User: The target is an HTH luxR-type domain-containing protein from Ralstonia.

Target sequence: MAWPHHPMLTTRQQDILRETAYGKSNAEIAQALNISVETVKTHVRQILMRLEARNRTQLAAMYQQALHHQGRWQ

Starting nanobody: EVQLVESGGGLVQPGGSLTLSCAASGFTFSNYAMAWYRQAPGKKRELVAFIDRTGTPNYMDSVKGRFTISRDNAKNSVYLQMNSLRAEDTAVYYCAADSVRDLEDSWGQGTLVTVSS

Structure prediction before any mutation:
């Protein structure tokens, strides 16, 4: 299954979005991607801003909806 | 200390119904969106439904029409009414409080729902 690619996100931010959508903590994401927790938080803030999402739950919803619509974002 | 405690899980037959509850403490409950996630064996955790602080519910397509999320701010509780249950709904269900700690959700320990004949 190909995970959706959002045109406004970097490759690293796409990886972080995917892990966020699965409910991973910032520490879990940091460990999985071999980066600091503070770097994860910085990316999450940028992802929220770029996708105009209010919170992490909305990011998870957007990601799962994009998977069902063949990777098309709104 | 933020605490979320899920309850109401159990064994139910296909087509049956079950209500999950999540009691919250340690934060101003009415200020946060609340969500239910689930994780089936061998699968990644997935969002099921969420409800914003104003009470507006949202559902993933897999549960629309079958599940109802609600909240009671006076009781610091969020609920998931699950109807028309199917085997694929079998999972540990987790309550989550959205972004209570600096862009990090807070999670409960989970409650197991098993749908089996």
């Amino acid at each position: 299954m190909a995970w959706p690619h959002h045109p406004m996100l970097t490759t690293r931010q796409q990886d972080i979005l995917r892990e966020t959508a699965y409910g991973k903590s910032n520490a879990e994401i940091a460990q999985a991607l071999n980066i600091s927790v503070e770097t994860v938080k910085t990316h999450v803030r940028q992802i929220l801003m770029r996708l105009e999402a209010r919170n992490r739950t909305q990011l998870a919803a957007m990601y799962q909806q994009a998977l069902h619509h063949q990777g098309r974002w709104q | 200390e933020v605490q979320l405690v899920e309850s109401g899980g159990g064994l139910v037959q296909p087509g049956g119904s079950l209500t999950l509850s999540c009691a919250a403490s340690g934060f101003t409950f009415s200020n946060y969106a609340m969500a239910w996630y689930r994780q089936a064996p061998g699968k990644k955790r997935e969002l099921v439904a969420f409800i914003d602080r104003t009470g507006t519910p949202n559902y993933m397509d897999s549960v629309k029409g079958r599940f109802t999320i609600s909240r009671d701010n006076a009781k610091n509780s969020v609920y998931l009414q699950m109807n028309s249950l199917r085997a694929e709904d079998t999972a540990v269900y987790y309550c989550a409080a959205d972004s209570v700690r600096d862009l990090e959700d807070s999670w409960g320990q989970g409650t197991l729902v098993t749908v089996s004949s």

Expert: Every structure and binding effect here is a computer prediction, not a measurement.

User: What does E104D do to the binder?

Expert: E104, in CDR3, rests against target N26 and hydrogen-bonds to its side chain and backbone. With aspartate, computed binding goes down. No reliable pose emerges, so the cause is uncertain, though the shorter acid may not reach the same partners.

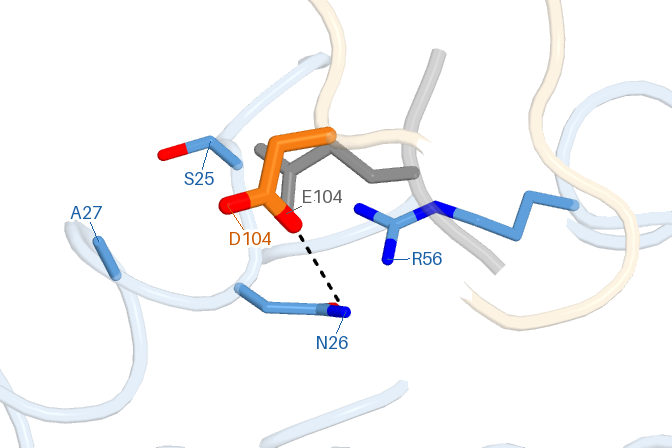
E104D near target S25, N26, A27 and R56, with the old side chain gray, the new one orange and target residues blue. The close-ups each come from a single predicted structure, whose polar contacts are dashed; the description keeps to bonds found in a majority of the models.

User: What about D98I?

Expert: D98, also in CDR3, hydrogen-bonds to target N55 and T57 and to the backbone of R56 and T57. The predicted effect is neutral, so D98 stays. Isoleucine lies against N55 and T57, while binder D102 gains contacts with target V44 and R56, perhaps offsetting the lost bonds.

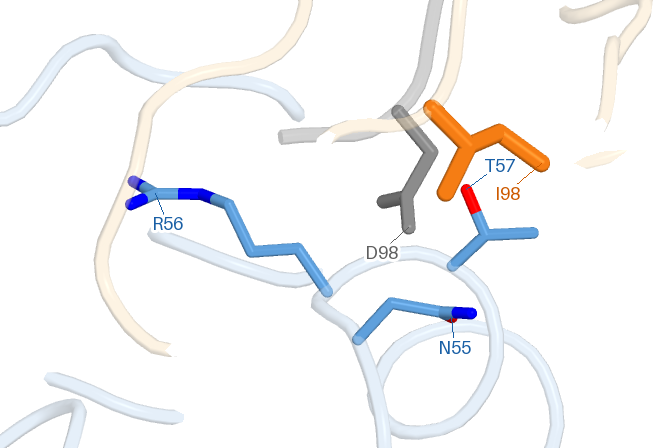
D98I beside target N55, R56 and T57.

User: And D98K?

Expert: Lysine replaces the same aspartate facing target N55, R56 and T57. This variant is expected to be a weaker binder. It cannot be placed with confidence; a positive charge may be unwelcome so near R56.

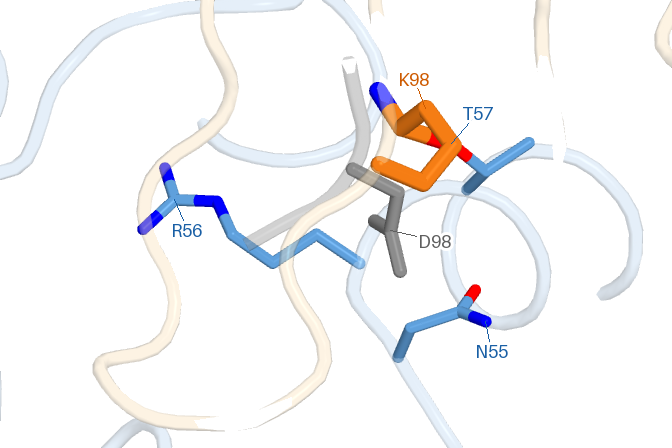
D98K with target N55, R56 and T57.

User: How does S99W fare?

Expert: S99, in CDR3, only grazes target N55 and R56. The predicted effect is negative. The binding arrangement becomes uncertain, possibly because tryptophan needs more room than this spot offers.

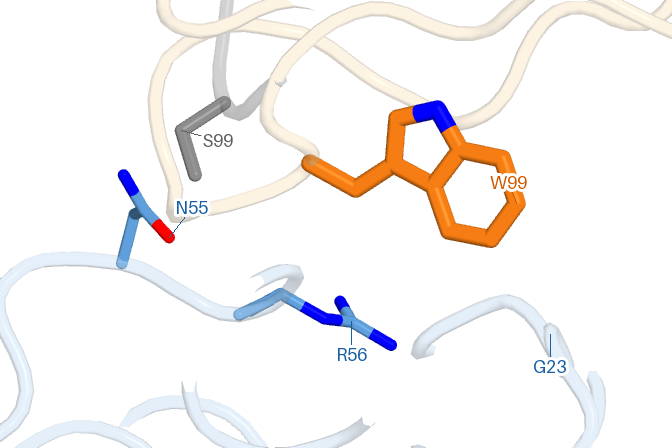
S99W near target G23, N55 and R56.

User: What happens with D98Q?

Expert: An amide replaces the acid bonded to target N55, R56 and T57. Computed binding holds about level, and the start remains the best design so far. Glutamine touches N55 and still hydrogen-bonds to T57, suggesting that the negative charge is dispensable.

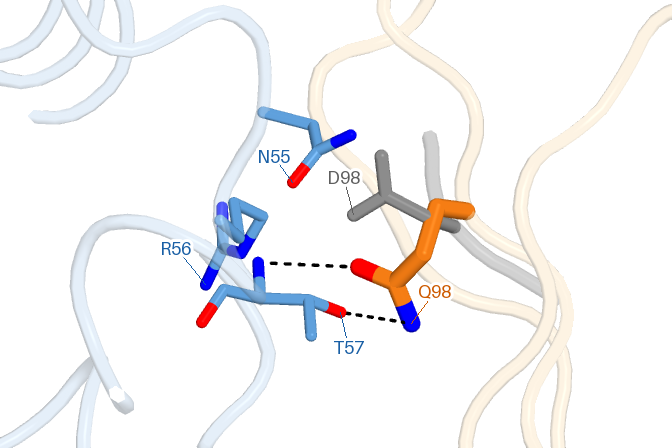
D98Q alongside target N55, R56 and T57.

User: And E104S?

Expert: This removes the glutamate that bonds to target N26. Computed binding goes up, and the change is carried forward. Serine just brushes target N26 and K41, while the binder's framework Y37 and R45 gain contact with target G23. Hydrogen bonds from binder D98 to target N55 and binder L103 to target R56 disappear. Since aspartate does not help, being both small and uncharged may be what lets the framework settle closer.

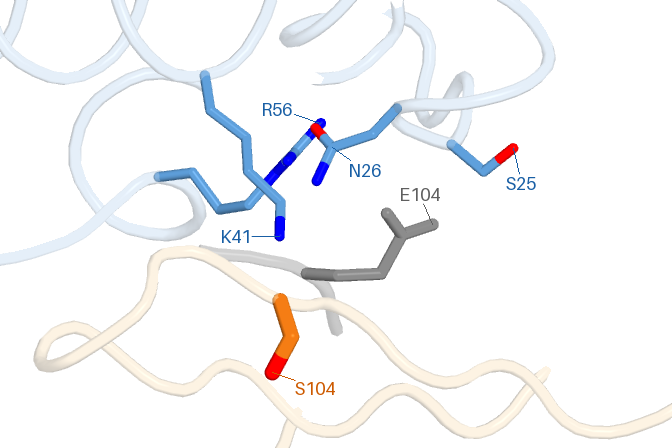
E104S among target S25, N26, K41 and R56.

User: What does V100L do on that background?

Expert: V100, in CDR3, leans on target N55. The variant is expected to be a weaker binder than the best design so far. Leucine finds no lasting partner, the binder shifts, and the new framework contacts with target G23 vanish. Its longer shape probably fits poorly here.

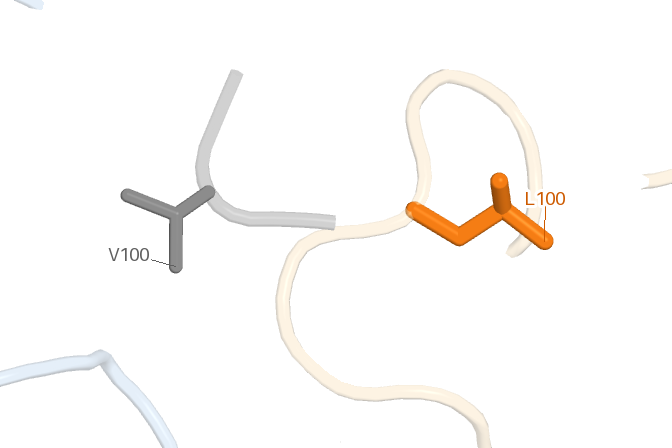
V100L, with the previous binder overlaid on the new pose.

User: How about L103E?

Expert: L103, in CDR3, nestles against target K41, V44 and R45, and its backbone bonds to target N26. Computed binding is essentially unchanged, so leucine stays. In a shifted pose, glutamate bonds to N26 and forms a salt bridge with K41, while binder D102 pairs with target R56. These gains may balance the lost leucine packing and the separation of binder R45 from target G23.

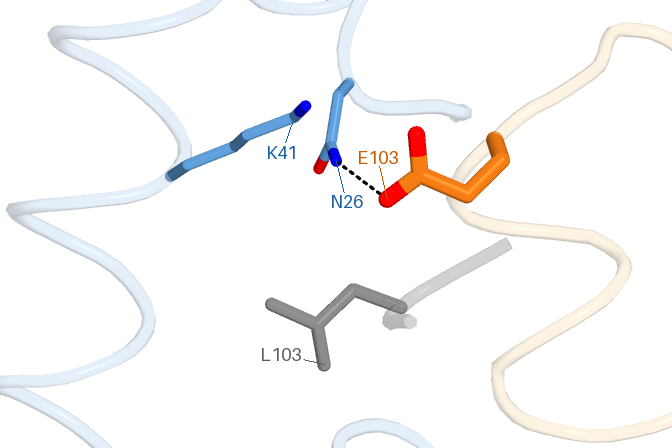
L103E near target N26 and K41, with the previous binder overlaid on the new pose.

User: And S104Q?

Expert: S104 makes only glancing contact with target N26 and K41. The predicted effect is negative. Glutamine hardly reaches target S25, binder R45 leaves target G23, and binder V100 trades target N55 for L48. This again suggests that a small neutral residue suits position 104.

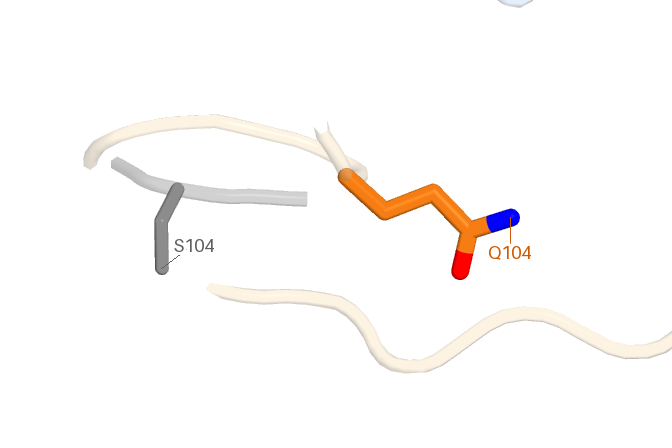
S104Q, with the previous binder superimposed on the new pose.

User: What does D52E do?

Expert: D52, in CDR2, has no consistent contact with the target. The variant is expected to be a stronger binder and becomes the best design so far. Glutamate forms a salt bridge with target R54 and a hydrogen bond with N55, and binder F50 now also meets target Q58. The extra methylene probably brings the acid within reach.

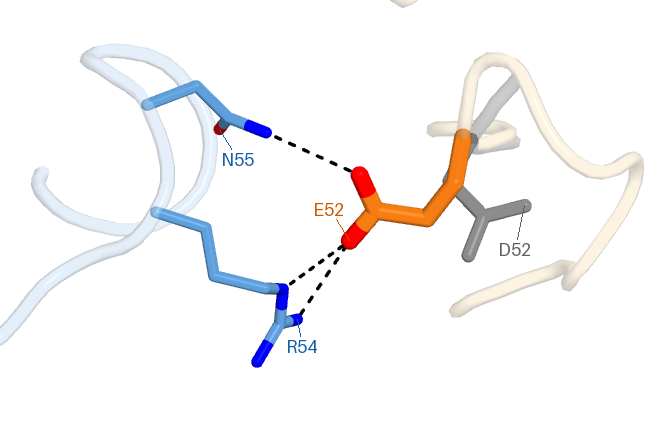
D52E beside target R54 and N55.

User: What about V100I?

Expert: V100 still sits against target N55. With isoleucine, computed binding goes down. The new side chain touches the same residue, so the contacts do not explain the drop.

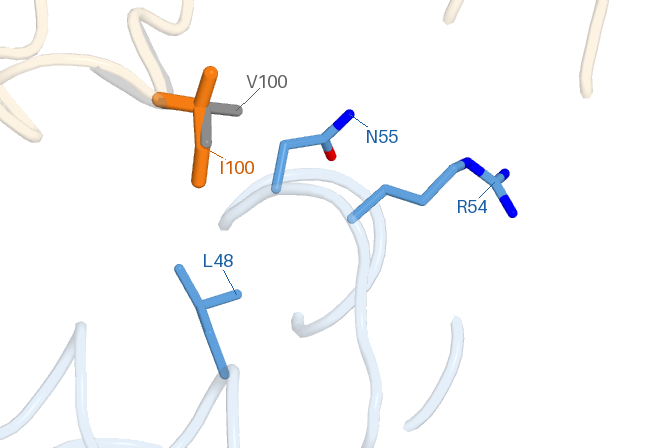
V100I near target L48, R54 and N55.

User: And D102T?

Expert: D102, in CDR3, lies at the edge of contact with target K41. The predicted effect is negative. Threonine has no stable target contact, binder F50 loses target Q58, and binder D105 loses its packing against target N26. The aspartate may help indirectly, by shaping the loop.

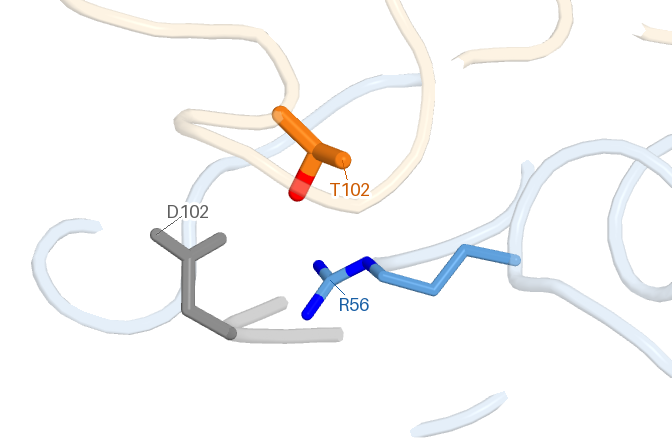
D102T with target R56, the previous binder overlaid on the new pose.

User: How does E52R compare?

Expert: This reverses the charge of the residue paired with target R54 and N55. Computed binding goes down sharply. No dependable pose is found, but losing the salt bridge and setting a positive charge beside R54 is a likely cause.

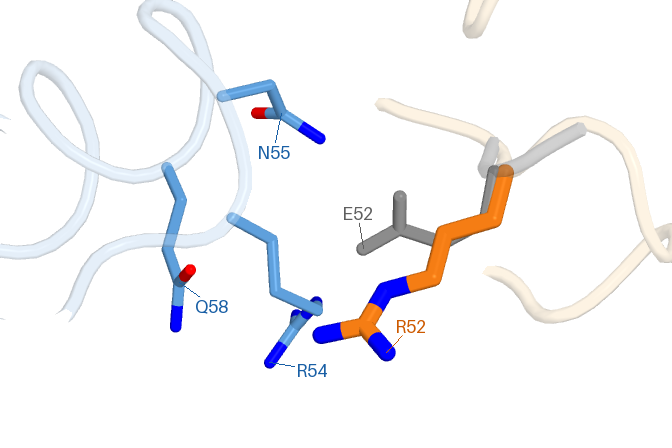
E52R near target R54, N55 and Q58, with the variant overlaid on the earlier design's pose.

User: What happens with A33V?

Expert: A33, in CDR1, scarcely reaches target N55. The predicted effect is positive, and the change is kept. Valine presses against N55 as binder V100 gives up that contact, and the backbone of binder L103 regains its bond to target R56. The added methyl groups plausibly fill a small gap.

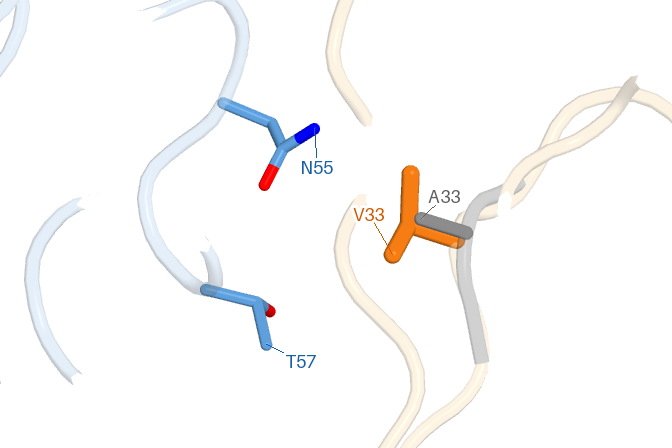
A33V beside target N55 and T57.

User: And D102Y?

Expert: D102 still only skims target K41. The tyrosine variant is expected to be a weaker binder. Its contact with K41 is equally faint, leaving the result unexplained, although both replacements at this position remove a negative charge.

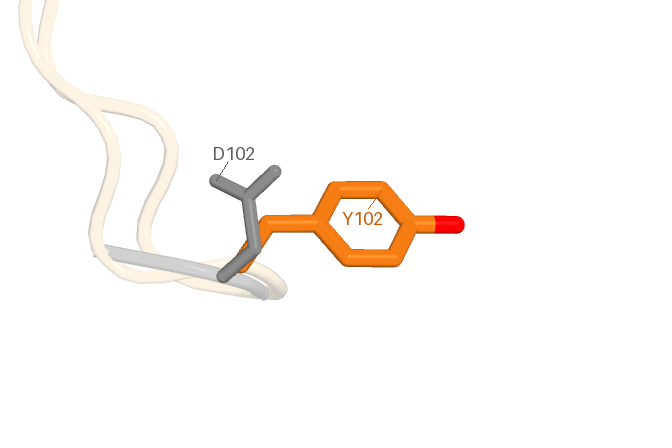
A close-up of D102Y on the binder.

User: What does D98E do?

Expert: D98 now lies against target R56 and bonds to T57 and the backbone of both. The predicted effect is neutral, so aspartate stays. Glutamate keeps those contacts and adds packing against target N55, perhaps offset by binder L103 losing its bond to R56.

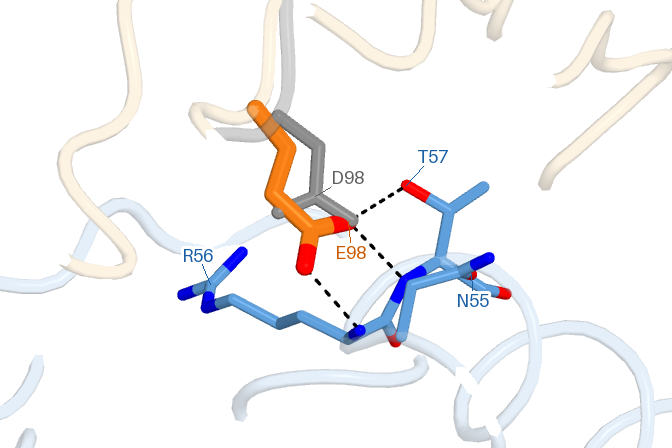
D98E with target N55, R56 and T57.

User: Which design is best overall?

Expert: The one combining E104S, D52E and A33V. It is expected to be a far stronger binder than the start, and its interface is predicted with confidence.

Final sequence: EVQLVESGGGLVQPGGSLTLSCAASGFTFSNYVMAWYRQAPGKKRELVAFIERTGTPNYMDSVKGRFTISRDNAKNSVYLQMNSLRAEDTAVYYCAADSVRDLSDSWGQGTLVTVSS

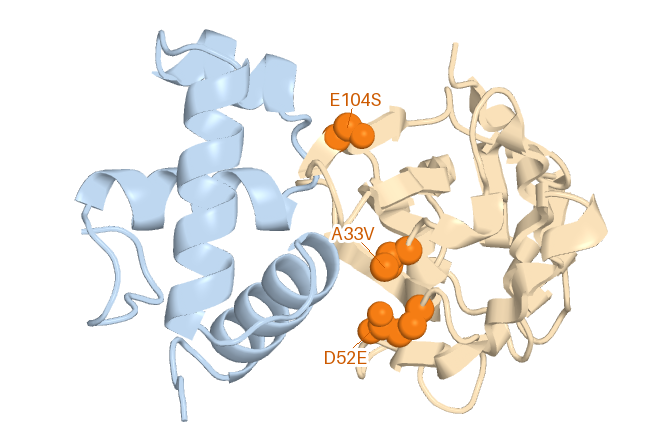
The final complex, with the target pale blue, the binder pale orange and side chains that differ from the start as orange spheres.

User: What does this target want from a binder?

Expert: Around target R54 and N55, the predictions favor a long acidic side chain at binder position 52 and a compact hydrophobic one at 33. Near target N26, they favor small, neutral serine at 104. Position 98, facing target R56 and T57, tolerates aspartate, glutamate, glutamine or isoleucine, and 103, near target K41, accepts leucine or glutamate.

The rest of the modelled interface depends on positions that are not varied. Binder L47, F50 and M60 cover the target helix from T57 to Q64, binder Y37, K44 and W107 meet target Y22 and G23, and binder D105 bonds to target N26.

The predictions argue against positive charge at binder positions 52 and 98, tryptophan at 99, enlarging V100 to leucine or isoleucine, exchanging D102 for threonine or tyrosine, and an acid or glutamine at 104.